Client: The target is a BLUF domain-containing protein from Sphingobacteriaceae: MYNIIYISTSSQFFDDYTLASILEASRENNKQVNVTGILLYADGTFLQVLEGEKEDVEYIFNKIICDFRHSNIIELVKGPVKNRIFVEWAMGFASANADVLQEFEGYVNPAELRFISDESHTAAMILLQSFVQNNRMN

The starting nanobody, numbered sequentially, is: DVQLVESGGGLVQPGGSLRLSCAASESISSRIAMAWYRQGPGEQRELVAVIINPRLTFYADSVKGRFTISRDNAKNMVYLLMSNLRPEDTAVYYCNRSRSDPWGQGTQVTVSS

Computed backbone of the complex, before any changes:
């Protein structure tokens, strides 16, 4: 099992419609290669955790590198991991319409992120919780 | 292309402090994350610290609590304040904003008695 955690800068500030489109397209693509994880968006910044077999994670990451909807990619963590944290690929962003967005498959309310894993000390969970807290998504 | 020039390195004793500077050749948006990396003798370049926006920073475990990254957007500068330096911090230090950007020459930090 392998993970990559990166941050990047969005090409523009995205609205809920565009973010929902990213959610739907990314879930479809990542499911095809058994890549799980979470993408967080706040105020023009993306943070993503990708989990899967090394070749599959690297395949998806190479596509992400070429995506013109973001730039200035920094890899925070890269390497083997013992276990998956995420059952599926999901996306989280703060929205006034969070209750409606909960009906979309793969949407995660950032205020509820801390309930995803008991292992609060993994690099992935520490980074995700820091991102949520520092961007006041909860 | 934006050029990033590192400076402020030098020879320091264990426990000492240094402040590294990264000067950008032109304005960089406050939304764009900036990072410091280092490469020790015979080692791969490793991430040291990242500043994403004024409120959000990340540090490698090996430097947590000892190093502080900051930026001054008005001066097009990024800084790395290094405290309580150890011999294993000896490396060439680089700043960068993107994995696809070319690396600068870096600035040498040597921690030795």
């Amino acid at each position: 099992m392998y993970n990559i955690i990166y941050i990047s800068t969005s090409s523009q500030f995205f609205d809920d419609y565009t973010l929902a489109s990213i959610l739907e397209a990314s879930r479809e693509n990542n499911k095809q290669v058994n890549v799980t994880g979470i993408l967080l968006y706040a105020d023009g910044t993306f943070l993503q955790v990708l989990e899967g077999e090394k070749e599959d994670v690297e395949y998806i990451f190479n596509k992400i590198i070429c995506d013109f909807r973001h730039s200035n990619i920094i890899e925070l963590v890269k390497g083997p991991v013992k276990n998956r944290i995420f059952v599926e690929w999901a996306m989280g962003f703060a929205s006034a319409n969070a209750d409606v967005l909960q009906e979309f498959e793969g949407y995660v309310n950032p205020a509820e992120l801390r309930f995803i894993s008991d292992e609060s000390h993994t690099a992935a969970m520490i980074l995700l919780q820091s991102f949520v807290q520092n961007n006041r998504m909860n | 292309d934006v050029q990033l020039v590192e400076s402020g390195g030098g020879l320091v004793q264990p426990g000492g402090s240094l402040r590294l500077s990264c000067a950008a050749s032109e304005s960089i948006s406050s939304r764009i994350a900036m990072a410091w990396y280092r490469q020790g003798p015979g080692e791969q370049r490793e991430l040291v610290a990242v500043i994403i926006n004024p409120r959000l920073t990340f540090y490698a475990d090996s430097v947590k609590g000892r190093f502080t990254i900051s930026r001054d957007n008005a001066k097009n500068m990024v800084y790395l304040l290094m405290s309580n330096l150890r011999p294993e911090d000896t490396a060439v230090y680089y700043c960068n904003r993107s994995r696809s950007d070319p690396w600068g020459q870096g600035t040498q930090v040597t921690v030795s008695s």

Consultant: Every structure and binding effect here is a computational prediction, not a measurement.

Client: The binder's CDR1 Ile32 rests against target Thr9 and Asn72. How does Ile32→Ser compare with the start?

Consultant: It probably underperforms. No reliable binding arrangement emerges, perhaps because small, polar serine cannot replace isoleucine's packing. The start remains the incumbent.

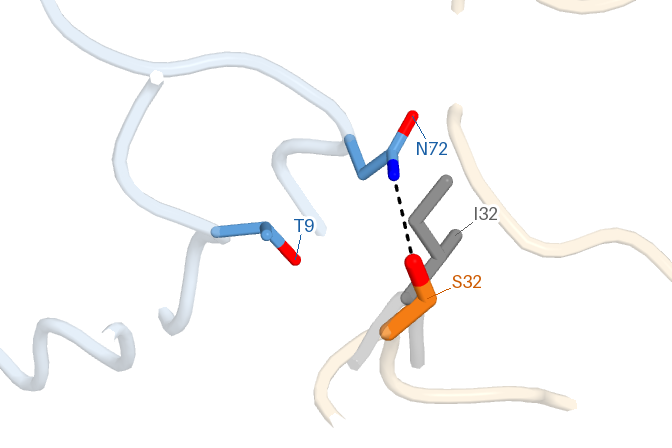
Ile32→Ser near target Thr9 and Asn72, with the old side chain gray, the new one orange and target residues blue. The close-ups each come from a single predicted structure, whose polar contacts are dashed; the description keeps to bonds found in a majority of the models.

Client: What does Ser100→Phe do for engagement? This CDR3 serine has no steady target contact.

Consultant: Engagement is probably stronger. Phenylalanine reaches the target's helical Ile65, plausibly burying nonpolar surface that serine left uncovered. This variant becomes the incumbent.

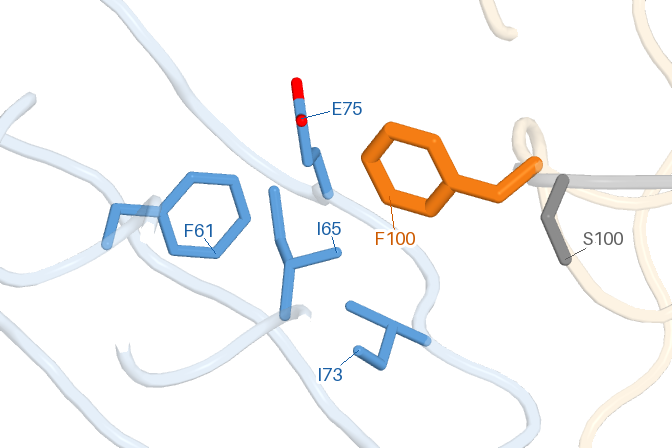
Ser100→Phe with target Phe61, Ile65, Ile73 and Glu75.

Client: Next door, Arg99 forms a salt bridge with target Glu75 but lies near the like-charged Lys78. How would binding shift with Arg99→Val?

Consultant: It would likely weaken sharply, with no convincing placement on the target. Short, branched, nonpolar valine may fit poorly beside Glu75. We keep arginine.

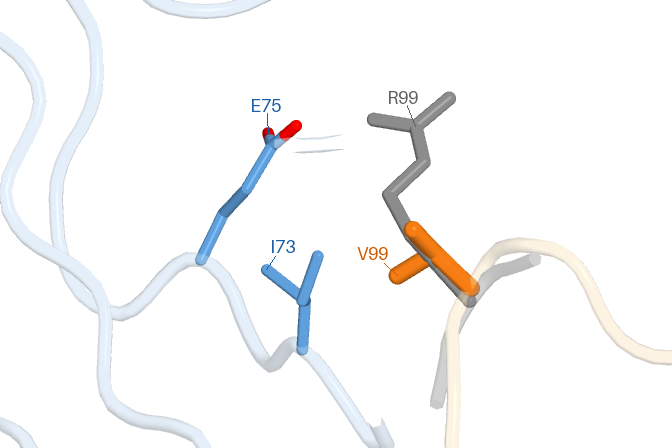
Arg99→Val with target Ile73 and Glu75.

Client: Does Ile32→Lys + Asn53→Asp gain or lose affinity? Ile32 meets target Thr9 and Asn72; CDR2's Asn53 has no consistent partner.

Consultant: It is likely to lose a great deal, and its docking is uncertain. Burying charge at position 32 could be costly, but the mutations' effects cannot be separated. Neither stays.

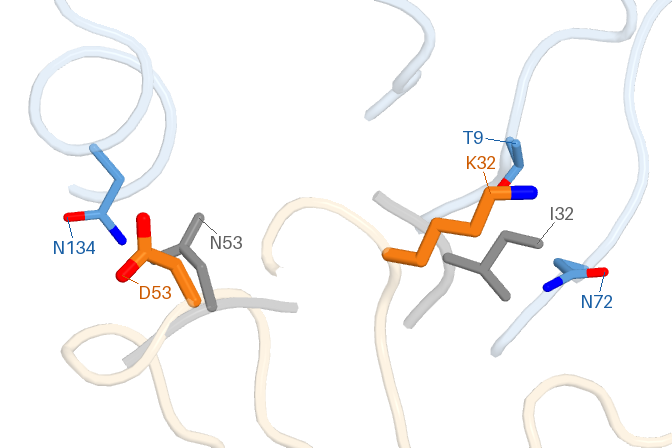
Ile32→Lys + Asn53→Asp with target Thr9, Asn72 and Asn134.

Client: How does Arg31→Tyr + Arg97→Gln compare? Arg31 leans on target Phe13, while Arg97 grazes Asn72 and Ile74.

Consultant: It probably falls far below the incumbent and has no dependable bound structure. Both mutations remove positive charge, but either could be responsible. Both are dropped.

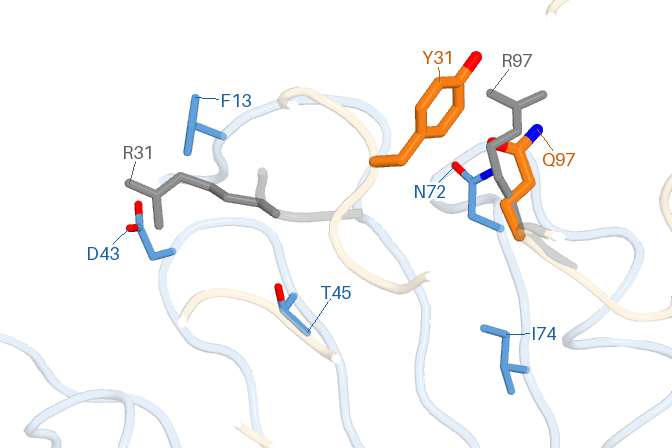
Arg31→Tyr + Arg97→Gln, overlaid on the earlier pose, with target Phe13, Asp43, Thr45, Asn72 and Ile74.

Client: What about engagement with Ser98→Asp + Phe100→Leu? Ser98 touches target Asn72, and Phe100 covers Ile65.

Consultant: It is probably stronger. Asp98 adds a hydrogen bond to the target's Asn72 backbone, Leu100 retains Ile65, and the binder's Arg99 now lies against Phe61, Ile65 and Ile73. CDR3 seems better seated, though neither mutation can be credited alone. Both carry forward.

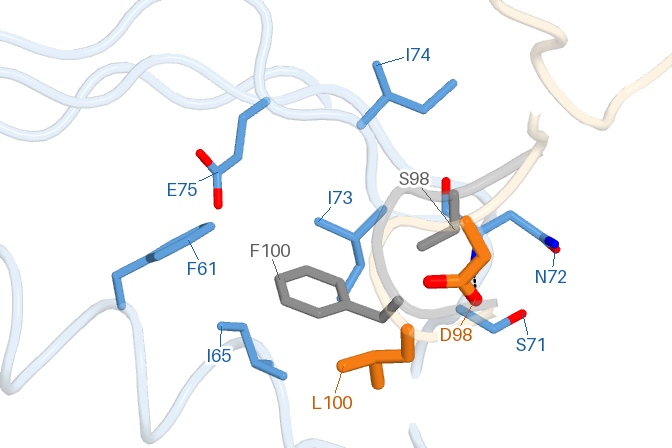
Ser98→Asp + Phe100→Leu with target Phe61, Ile65, Ser71, Asn72, Ile73, Ile74 and Glu75.

Client: Arg97 now skims target Asn72, Ile73 and Ile74. How would Arg97→Lys shift binding?

Consultant: It would probably strengthen. Lysine keeps the charge and the same glancing contacts, so these don't explain the gain. It joins the incumbent.

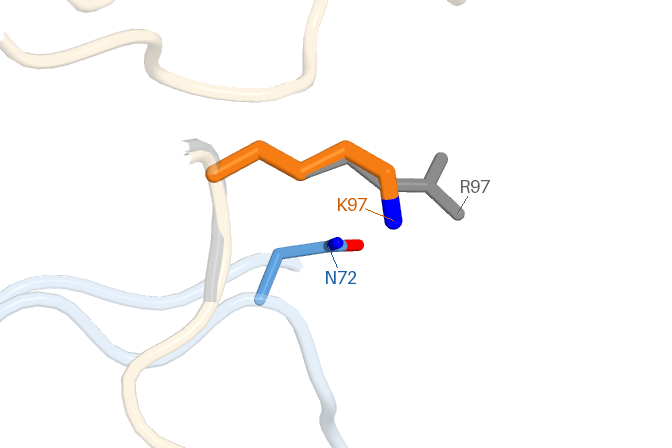
Arg97→Lys beside target Asn72.

Client: Would Arg99→Tyr gain affinity or lose it? Arginine contacts target Phe61, Ile65, Ile73 and Glu75, with a backbone hydrogen bond to Ile73 and the Glu75 salt bridge.

Consultant: It is likely to lose affinity. Tyrosine keeps the backbone bond and most packing, but the Phe61 contact and salt bridge go, as does binder Asp98's bond to the Ile73 backbone. The ring may unsettle the loop. Arginine stays.

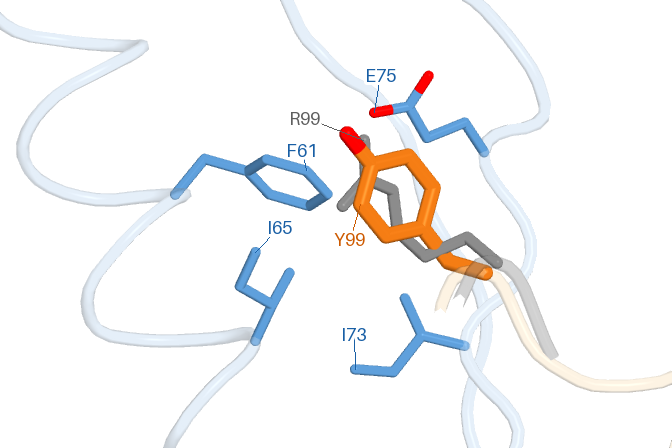
Arg99→Tyr with target Phe61, Ile65, Ile73 and Glu75.

Client: Asp98 hydrogen-bonds to the backbone of target Asn72 and Ile73. How does Asp98→Leu measure up?

Consultant: It probably underperforms by a wide margin, and cannot be placed with confidence. Leucine's side chain accepts no hydrogen bonds, which suggests this spot needs a polar partner. We retain aspartate.

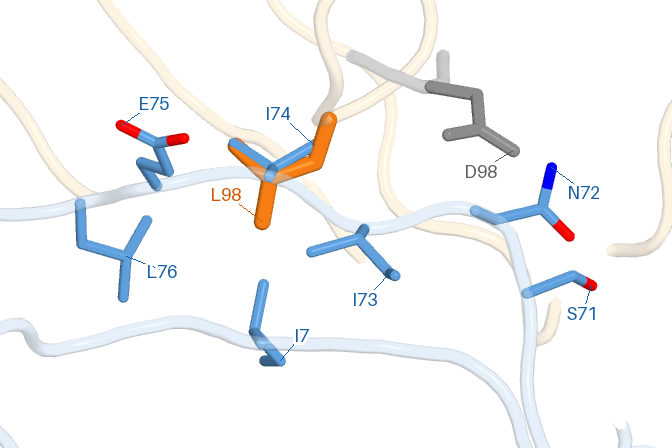
Asp98→Leu, overlaid on the earlier pose, with target Ile7, Ser71, Asn72, Ile73, Ile74, Glu75 and Leu76.

Client: In CDR2, Arg55 only brushes target Asn134. What follows from Arg55→Phe?

Consultant: Probably no change in engagement. Phe55 hydrogen-bonds to Asn134 through its backbone, so the side chain may matter little. The incumbent stands.

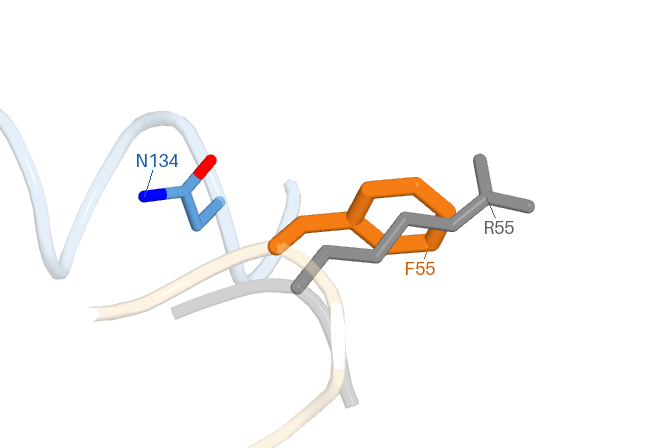
Arg55→Phe beside target Asn134.

Client: How would binding shift with Arg99→Asp? Arginine still spans target Phe61, Ile65 and Ile73 and pairs with Glu75.

Consultant: It would probably not shift. Aspartate loses Phe61, Ile65 and the salt bridge, and puts like charge near Glu75. However, it keeps the Ile73 backbone bond, touches Ile74 and hydrogen-bonds to Glu75's backbone, which may compensate. The salt bridge therefore looks replaceable, and its loss alone cannot explain valine or tyrosine. Arginine remains.

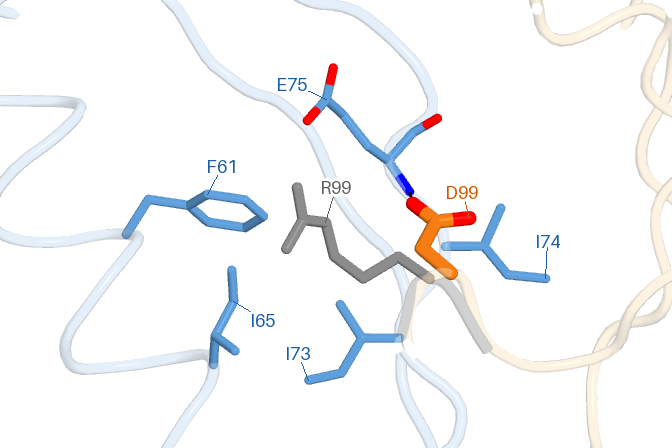
Arg99→Asp with target Phe61, Ile65, Ile73, Ile74 and Glu75.

Client: Leu100 sits against target Ile65. Is Leu100→Ile likely to gain or lose affinity?

Consultant: Likely to lose it. Isoleucine makes no lasting target contact. It branches nearer the backbone, and apparently misses a surface that leucine and phenylalanine both reach. We keep leucine.

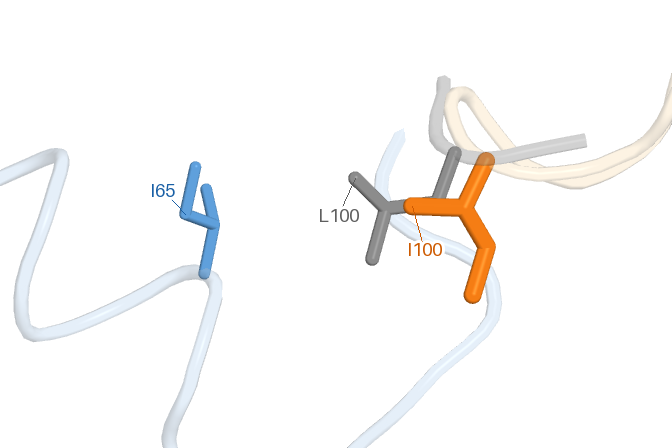
Leu100→Ile beside target Ile65.

Client: Arg31 lies against target Phe13 and hydrogen-bonds to the Gly44 backbone. How does Arg31→Ile compare?

Consultant: It probably trails the incumbent. Ile31 loses both contacts and just grazes Asn72. Binder Ile32 and Ala33 gain backbone bonds to Asn72, but Ile32 stops packing there, and Arg99 approaches target Lys78. Arginine's length and polar tip may help position CDR1, so it stays.

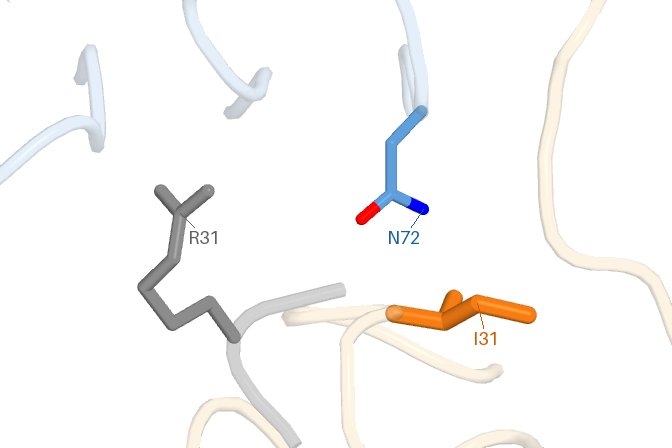
Arg31→Ile beside target Asn72, with the old binder overlaid on the new pose.

Client: CDR2's Leu56 nestles against target Ser130, Phe131 and Asn134. What does Leu56→Met mean for engagement?

Consultant: It is probably stronger. Methionine preserves those contacts, and its backbone adds a hydrogen bond to Asn134. Its flexible, unbranched side chain may let CDR2 settle better against this helix. This is the new incumbent.

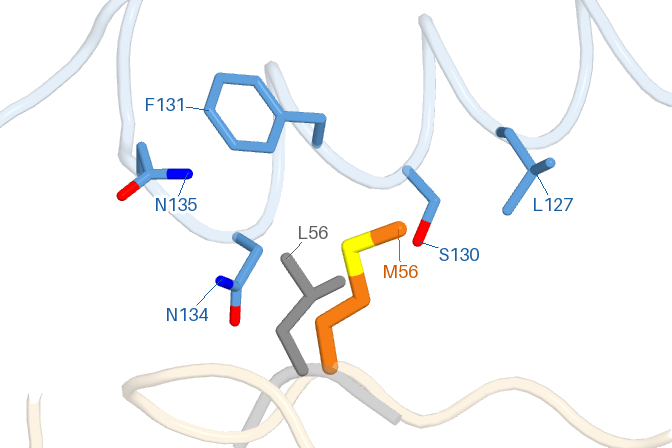
Leu56→Met with target Leu127, Ser130, Phe131, Asn134 and Asn135.

Client: Binder Phe58 covers target Leu76, Val77 and Leu127. How would binding respond to Phe58→Arg?

Consultant: It would likely weaken greatly. The binder takes a different pose, where Arg58 forms a salt bridge with target Asp15 and touches Tyr17. The original hydrophobic patch presumably tolerates charge poorly. Phenylalanine stays.

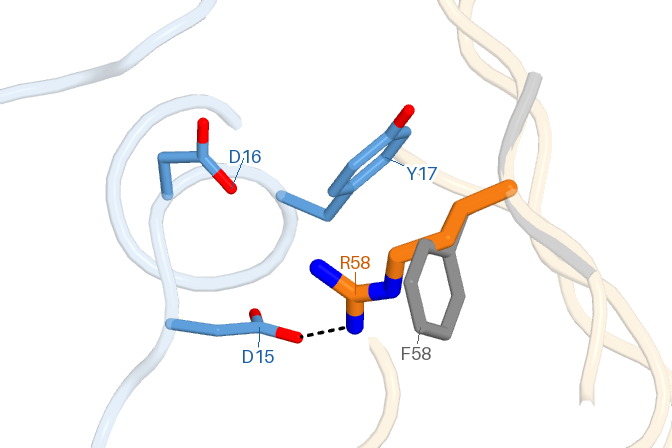
Phe58→Arg with target Asp15, Asp16 and Tyr17, the old binder overlaid on the new pose.

Client: Would Phe58→Leu, at that same patch, gain or lose affinity?

Consultant: It is likely to lose affinity. Leucine holds target Leu76 and Leu127 but misses Val77, suggesting that the ring's breadth matters as well as its hydrophobicity. The incumbent is unchanged.

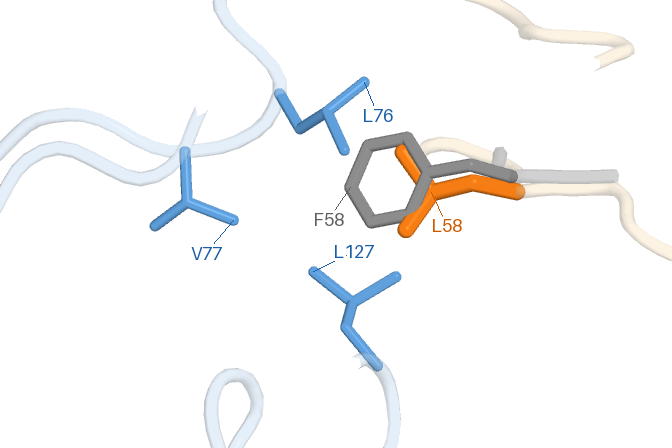
Phe58→Leu with target Leu76, Val77 and Leu127.

Client: Which design is best overall?

Consultant: The one carrying Leu56→Met + Arg97→Lys + Ser98→Asp + Ser100→Leu. It is predicted to bind far better than the start, with a confidently modelled interface: DVQLVESGGGLVQPGGSLRLSCAASESISSRIAMAWYRQGPGEQRELVAVIINPRMTFYADSVKGRFTISRDNAKNMVYLLMSNLRPEDTAVYYCNKDRLDPWGQGTQVTVSS

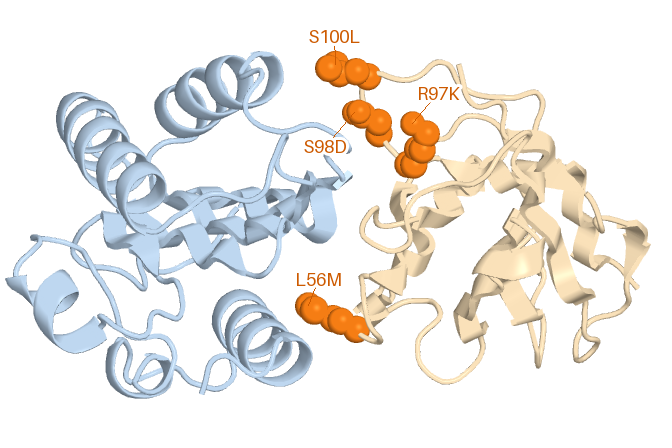
The final complex, target pale blue and binder pale orange, with side chains that differ from the start as orange spheres.

Client: What does this target want from a binder?

Consultant: The predictions favor hydrophobic cover over its strands and neighboring helices, together with backbone hydrogen bonds. That means an aromatic ring at binder position 58 over target Leu76, Val77 and Leu127, flexible methionine at 56 against Phe131 and Asn134, and leucine at 100 reaching Ile65. Binder Leu47, Val50 and Ile52 add nonpolar contacts, though they are untested.

Around the target's Asn72 and Ile73, they favor a hydrogen-bond acceptor such as aspartate at 98, lysine at 97, and arginine or aspartate at 99, bonded backbone to backbone with Ile73. CDR1 fares best with long, polar Arg31 beside target Phe13 and nonpolar Ile32 against Thr9, while position 55 appears tolerant.

They disfavor charge or a smaller side chain at 58, serine at 32, leucine at 98, valine or tyrosine at 99, and isoleucine at 31 or 100.